# Refining a nanobody against an Lcl C-terminal domain-containing protein

The starting design is a 122-residue nanobody directed at a bacterial Lcl C-terminal domain-containing protein.

Target: MADRFELVDKMAVLDRETGLMWQREASAERMPWGDGAACIARLNTSGYAGFSDWRFPTRDELAGLILAEEDRQSGLYIDPLFGTQRNCWTSTQSEHHKACYVDFYYGDVYLIEENYANHFVRAVRTQRAG

Starting nanobody: QVQLVESGGGLVQAGGSLRLSCAASGSISEFIFVGWYRQAPGKQRELVAVIFDYGDTYYADSVEGRSTISSDNAKNTVYLQLSSLKPEDTAVYYCNALRGGKGGRAGSYDYWGQGTQVTVSS

Predicted structure:
């Protein structure tokens, strides 16, 4: 594959390394972790990018978008094909009502209490060829 | 190595106010967030308030509407203003800060102060 990331209908990004397809822009607003499922449900109801199987990414899935080196223009550790939302929740929870999120400014995974932070949500789906 | 020192605790009557300070030995602009936690006797440590490096603040329900977290970068200090204090606010209050490292190279490092006692009498 010459390029890892491919635009799909200008609204989604296919990651050819993983077979995962991502929302190009994340959610318009930051939200508490507990609102993430409803956010995803709205994408599916609206048929975002022509699909209805969007889901909340796991820690490992979203961390897979972290680049080894930051993009010089944005200062973020995510491919510039994606929108510039800095902090995105994952579906992965930990003890004491905490959830994992990715901060693309630092290029790493962090943990914080679910109700005491607002982050963006970037939905994912599994692409099936053929 | 960064050290965090809390101050401003003490004995106060119910309905009173206190301002807690968390002074850092280094620049607080290097922290992803700074949080205040508290631990009452026999209870688990709980989050009280958080301020993120991009300016957003968040509060536990138990202090919402009667607390304010803020930062003063020139003094490398984060403040927690508590008002309308209740006996239930009696606890040791701890400052917590998470330092980020770009690209994960330095790793994330979690700093804690030694705590300051707040006692609210009825």
């Amino acid at each position: 594959m010459a390029d890892r990331f491919e635009l799909v209908d200008k609204m989604a990004v296919l990651d050819r390394e993983t077979g995962l397809m991502w929302q190009r822009e994340a959610s318009a607003e930051r939200m508490p972790w507990g609102d993430g499922a409803a956010c995803i449900a709205r994408l599916n109801t609206s048929g975002y990018a022509g699909f209805s199987d969007w889901r909340f990414p796991t820690r490992d899935e979203l961390a897979g978008l972290i680049l080894a080196e930051e993009d010089r223009q944005s200062g973020l550790y995510i491919d510039p094909l994606f929108g510039t939302q800095r902090n995105c929740w994952t579906s992965t929870q930990s003890e004491h009502h905490k959830a994992c999120y990715v901060d693309f400014y630092y290029g790493d995974v962090y943990l914080i209490e679910e109700n005491y932070a607002n982050h963006f949500v970037r939905a994912v789906r599994t692409q099936r060829a053929g | 190595q960064v050290q965090l020192v809390e101050s401003g605790g003490g004995l106060v009557q119910a309905g009173g106010s206190l301002r807690l300070s968390c002074a850092a030995s280094g620049s607080i602009s290097e922290f992803i967030f700074v949080g205040w936690y508290r631990q009452a006797p026999g209870k688990q440590r709980e989050l009280v308030a958080v301020i993120f490096d991009y300016g957003d603040t968040y509060y536990a329900d138990s202090v919402e509407g009667r607390s304010t977290i803020s930062s003063d970068n020139a003094k490398n200090t984060v403040y927690l203003q508590l008002s309308s204090l209740k006996p239930e606010d009696t606890a040791v209050y701890y400052c917590n800060a998470l330092r980020g490292g770009k690209g994960g190279r330095a790793g994330s490092y979690d700093y804690w102060g030694q705590g300051t006692q707040v006692t609210v009498s009825s």

Numbering runs sequentially along each chain, not by an antibody scheme. All structures and binding changes here are computed predictions, not experimental observations.

The binder's CDR1 rests on target Y106, Y110 and I112. In CDR2, F52 and Y58 cover the target's 116–119 loop, while D53 forms a salt bridge with target R86. In CDR3, K102 lies against target Y77, Y105 and Y106 and pairs with target E70. Each trial alters the best design so far, called the incumbent.

## Trial 1

If F to Y at position 52, G to I at 100 and G to W at 101 are made, the binder is predicted to bind far worse. No reliable pose emerges. Both glycines only graze target Y106 and Y110, so bulky replacements may crowd CDR3, but the three changes cannot be separated.

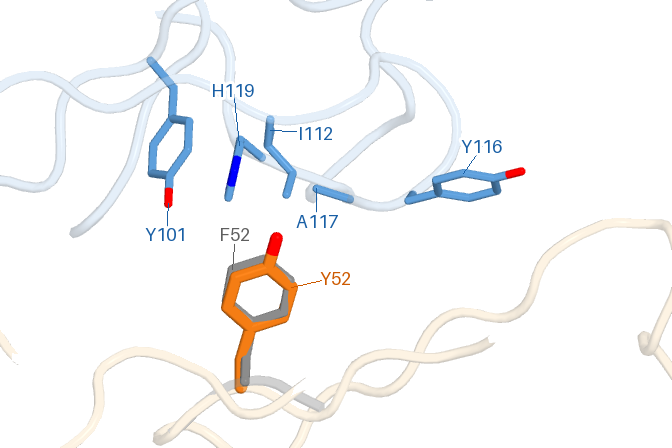
F to Y at position 52 near target I112, Y116 and A117, with the old side chain gray, the new one orange and target residues blue. Dashes in these pictures mark polar contacts in a single prediction; the text follows the consensus of the predictions, so the two can differ.

## Trial 2

Y to F at position 58, K to R at 102 and A to G at 106 give a binder predicted to be superior to the incumbent. R102 keeps the salt bridge and tyrosine packing, and adds hydrogen bonds to the backbone of target G75 and Y105. Arginine's extra hydrogen-bond donors plausibly explain the gain. F58 retains its packing but loses a hydrogen bond to target N118, while position 106 makes no lasting contact. All three changes carry forward.

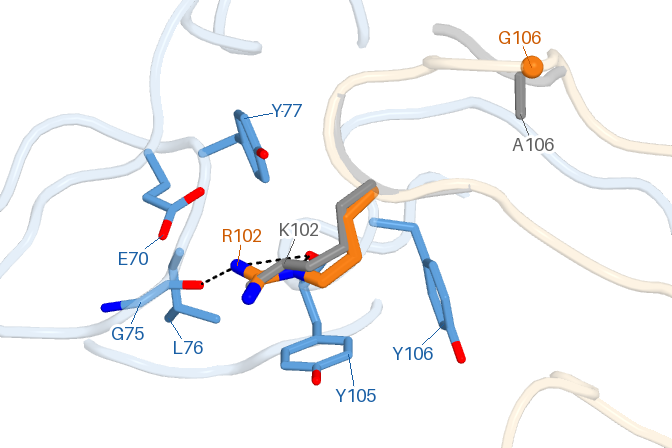
K to R at position 102 and A to G at 106, with target E70, G75, Y77 and Y105.

## Trial 3

For Y to Q at position 59, G to Q at 100 and R to L at 102, the prediction is reduced binding. Leucine loses all of arginine's contacts, and binder G103 loses its backbone hydrogen bonds to target Y77 and Y106. New packing of Q100 on target Y106 apparently cannot compensate. Position 59 stays peripheral.

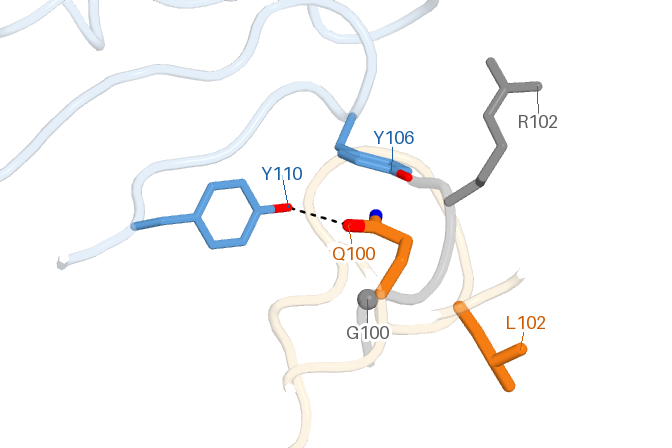
R to L at position 102 and G to Q at 100 near target Y106 and Y110, with the old binder laid onto the new pose.

## Trial 4

Changing F to W at position 58, R to Y at 102 and S to H at 108 seems, in the model, to hurt binding badly. The variant cannot be placed confidently. Tyrosine cannot form the salt bridge to target E70, and larger groups may fit poorly at 58 and 108.

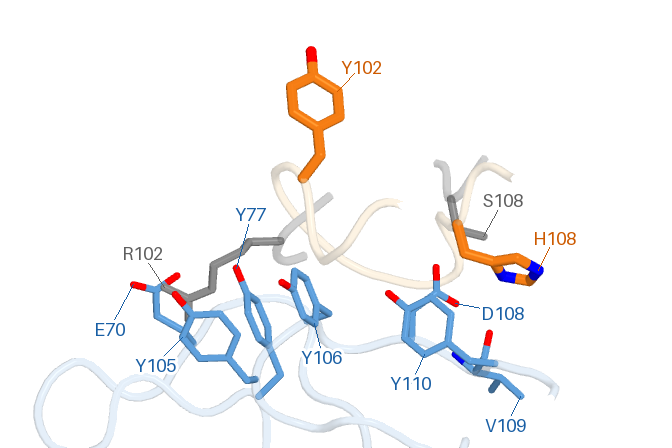
R to Y at position 102 and S to H at 108, laid onto the earlier pose near target E70, Y77 and Y110.

## Trial 5

The variant with R to F at position 102, G to L at 103 and S to G at 108 is expected to bind much more weakly. Again there is no dependable pose. Phenylalanine lacks arginine's charge, and leucine may restrict the backbone shape that lets G103 bond to target Y77 and Y106.

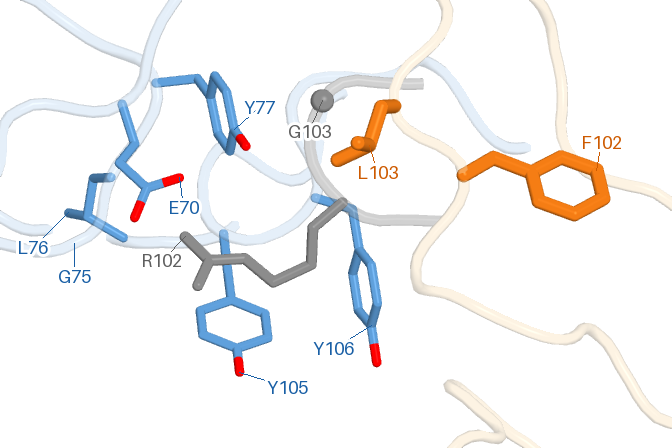
R to F at position 102 and G to L at 103, laid onto the earlier pose near target E70, Y77 and Y106.

## Trial 6

I to V at position 32, F to Y at 33 and F to Y at 52 yield a binder predicted to grip far more firmly. V32 still packs on target Y106 and Y110. Y33 adds a hydrogen bond to the backbone of target L111. Y52 adds one to that of target Y116, giving up packing on I112 and H119. The new hydroxyls probably outweigh a lost bond between binder Y37 and target E113. This becomes the incumbent, and suggests that the glycine changes caused the loss in trial 1.

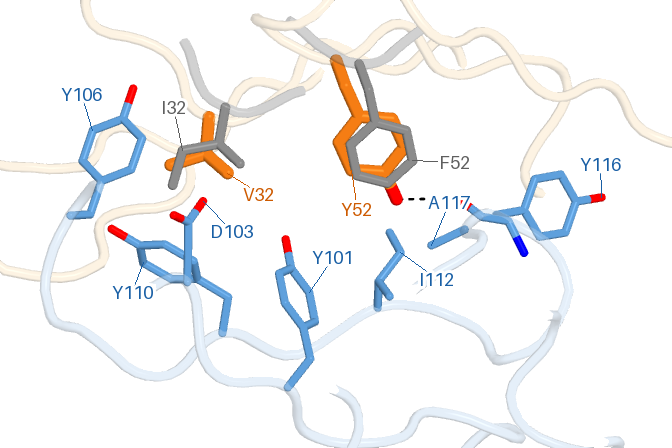
F to Y at position 52 and I to V at 32, with target Y106, Y110, Y116 and A117.

## Trial 7

If Y to F at position 52, Y to F at 54 and F to Y at 58 are made, binding is predicted to worsen. F52 loses the hydrogen bond to target Y116. Y58 regains its bond to target N118, binder Y37 regains E113, and F54 packs on target N87. That these gains fall short hints that the hydroxyl at 52 is especially valuable.

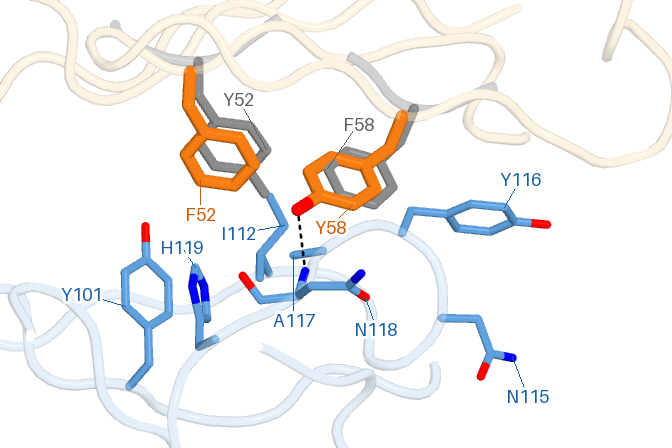
Y to F at position 52 and F to Y at 58, with target Y116, A117 and N118.

## Trial 8

G to V at position 101 and G to R at 104 make the binder superior in predicted binding. Both new residues merely brush the target. Binder G106 gains a backbone hydrogen bond to target D108, while binder positions 53 and 104 lose bonds to target Y106. The contacts do not clearly explain the gain, though replacing glycines may stiffen CDR3. Both changes are kept.

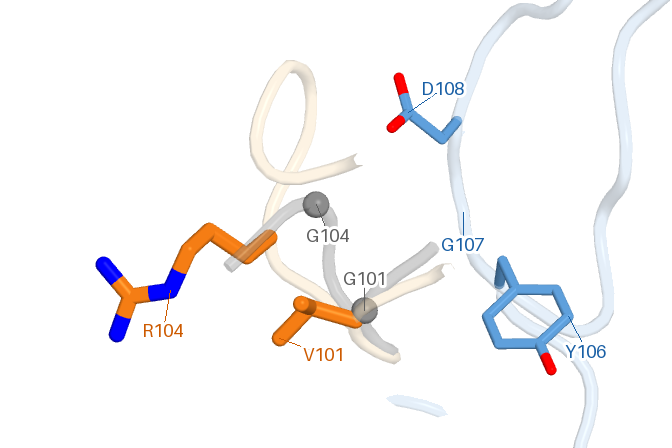
G to R at position 104 and G to V at 101, with target Y106, G107 and D108.

## Trial 9

With R to F at position 102, G to I at 103 and R to S at 105, the model predicts sharply reduced binding. F102 packs on target Y77 and Y106 but makes no polar contacts, and I103 loses the backbone bond to target Y106. Serine gives up R105's hold on target A63, I66 and D108. Packing alone seems insufficient to anchor this loop.

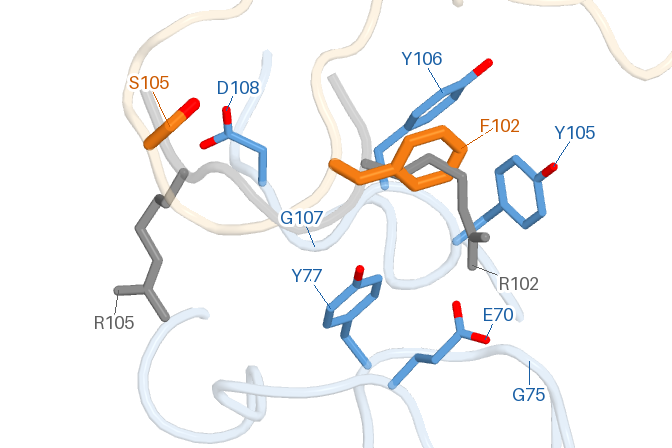
R to F at position 102 and R to S at 105, with target E70, Y77, Y106 and D108.

## Trial 10

Changing E to D at position 30, Y to I at 52 and Y to I at 59 appears to hurt predicted binding greatly. I52 hardly reaches target Y116 and A117, and I59 loses a marginal contact. Binder D56 loses its salt bridge to target R30, and binder D53 sits near the like-charged target D103. A new backbone bond from D30 to target Y106 evidently cannot offset this.

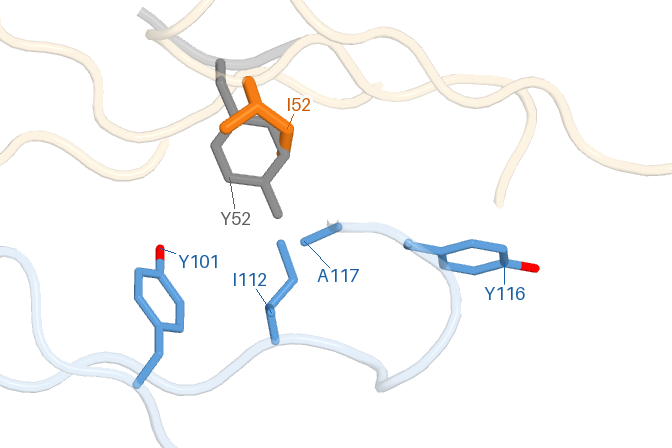
Y to I at position 52, with target I112, Y116 and A117.

## Trial 11

The variant with Y to R at position 33, D to Y at 56 and R to T at 102 binds far more weakly in the model. No trustworthy pose results. The likely cost is the removal of the side chains that pair with target R30 and E70.

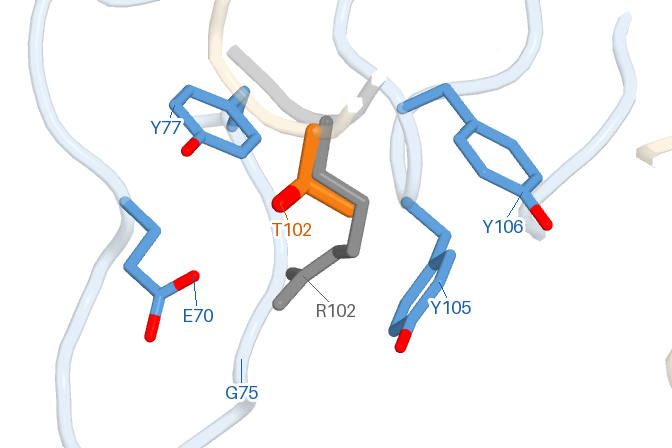
R to T at position 102, with target E70, Y77, Y105 and Y106.

## Trial 12

V to A at position 32, Y to R at 33 and D to E at 56 yield a binder expected to grip about as firmly as the incumbent, which stays. A32 loses packing on target Y110. R33 still packs on target I112 and hydrogen-bonds to Y101 and the L111 backbone. E56 keeps the salt bridge to target R30 and adds a bond to N118. Gains and losses may cancel, and R33 alone seems unlikely to explain trial 11.

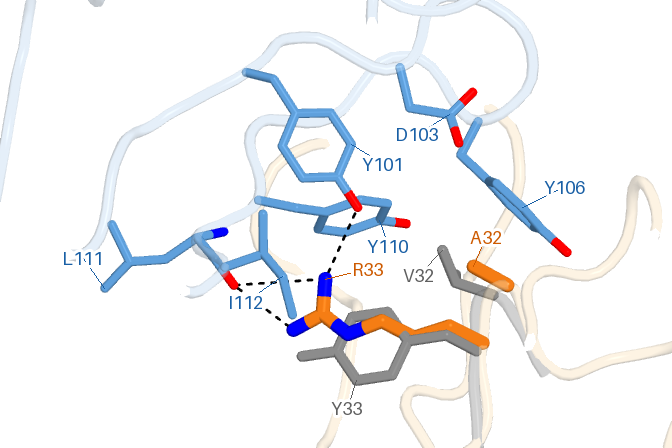
Y to R at position 33 and V to A at 32, with target Y101, Y110, L111 and I112.

## Trial 13

If D to G at position 53 and F to M at 58 are made, the binder is predicted to bind much worse. M58 packs on the same target residues as phenylalanine, whereas glycine abandons the salt bridge to target R86. The lost charge pair is the likelier cause.

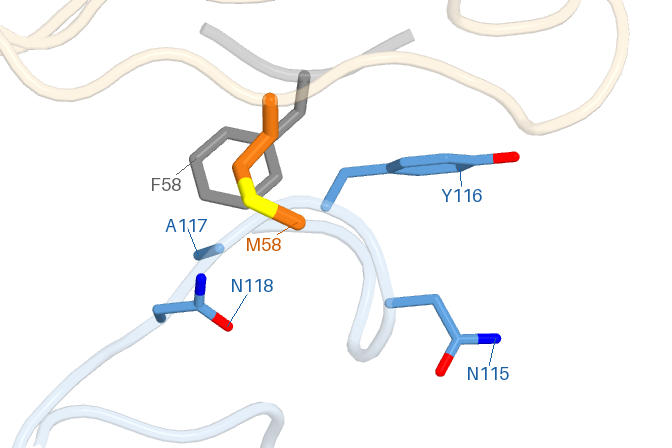
F to M at position 58, with target Y116, A117 and N118.

## Trial 14

Y to S at position 52 and V to I at 101 leave the binder far inferior in predicted binding. I101 grazes target Y106 as valine does, but S52 loses steady contact, and binder D53 again nears target D103. A hydroxyl apparently needs tyrosine's ring to carry it to the target backbone.

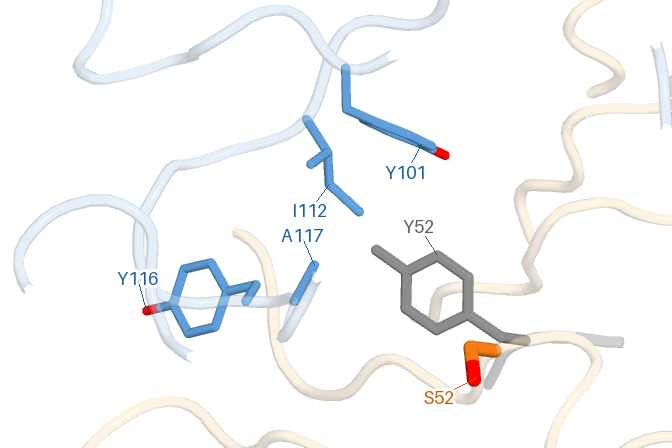
Y to S at position 52, with target I112, Y116 and A117.

## Trial 15

For Y to F at position 52, F to Y at 58 and R to K at 102, the prediction is reduced binding. These reversions recover the hydrogen bond to target N118 but lose those to the backbone of target Y116 and Y105. Lysine keeps the salt bridge to target E70, which may limit the damage.

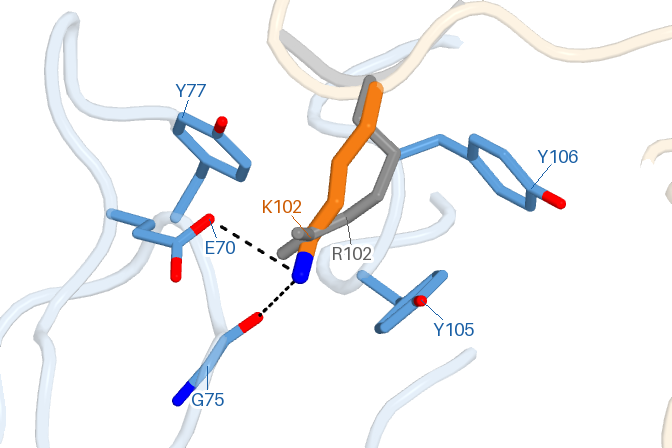
R to K at position 102, with target E70, G75, Y77 and Y105.

## Trial 16

Changing G to Y at position 100, G to S at 106 and S to Y at 108 seems, by computation, to hurt binding severely. The model finds no convincing pose. Two added rings may overcrowd the surface around target Y110, although the serine could also disturb CDR3.

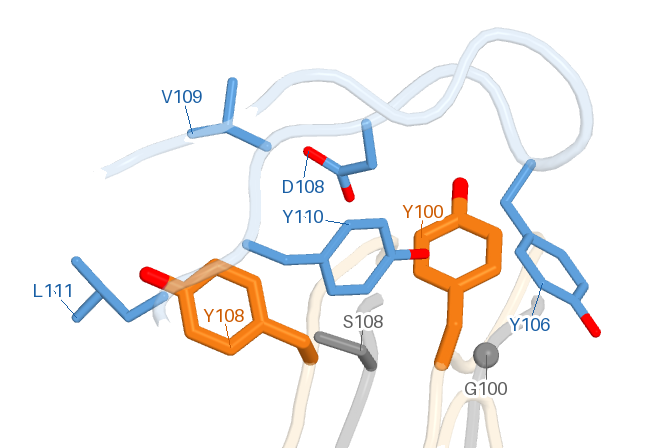
S to Y at position 108 and G to Y at 100, with target Y106, D108 and Y110.

## Trial 17

The variant with R to H at position 102 and S to I at 108 is expected to bind far more weakly. Histidine, shorter and mostly neutral, reduces the salt bridge with target E70 to a hydrogen bond and loses target G75 and Y106. I108 adds packing on target D108, but binder G106 loses its bond to that residue. Either change could contribute.

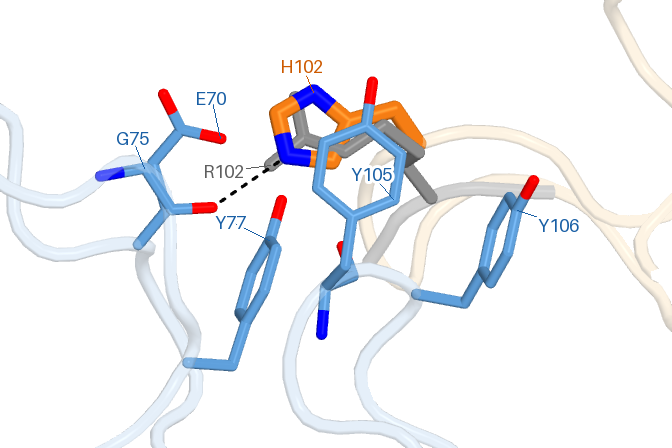
R to H at position 102, with target E70, G75, Y77 and Y105.

## The final design

The best design comes from trial 8 and combines the changes of trials 2, 6 and 8. It is predicted to bind far better than the start, with a confidently modelled interface.

Final nanobody: QVQLVESGGGLVQAGGSLRLSCAASGSISEFVYVGWYRQAPGKQRELVAVIYDYGDTFYADSVEGRSTISSDNAKNTVYLQLSSLKPEDTAVYYCNALRGVRGRRGGSYDYWGQGTQVTVSS

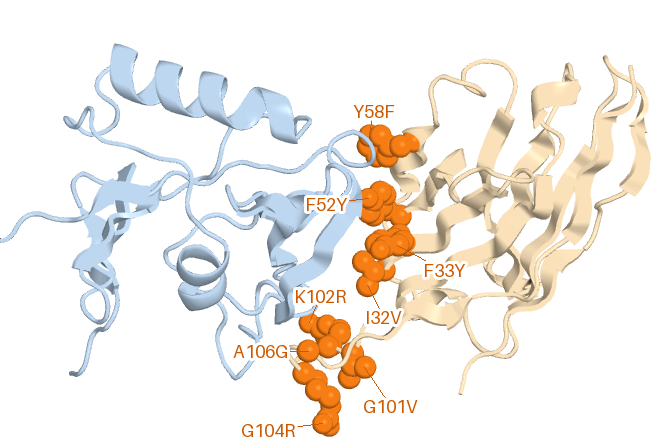
The final complex, with the target pale blue, the binder pale orange and side chains that differ from the start as orange spheres.

## What this target wants

Because changes come in groups, these preferences are inferences. The predictions favor arginine at binder position 102, pairing with target E70 and bonding to backbone among the tyrosines. They favor tyrosine at 52, reaching the backbone of target Y116. Acidic residues at binder 53 and 56 suit target R86 and R30, and binder R105 extends the interface to target A63, I66 and D108.

Packing comes from binder V32, L98 and S108 around target Y110, and from L47, V50 and F58 on target Y116. Binder position 33, over target I112, appears to accept tyrosine or arginine.

The predictions disfavor uncharged residues at binder 102, small or aliphatic residues at 52, and loss of the acid at 53. They also weigh against bulky replacements for binder G100, G103 and S108, where CDR3 runs close to the target.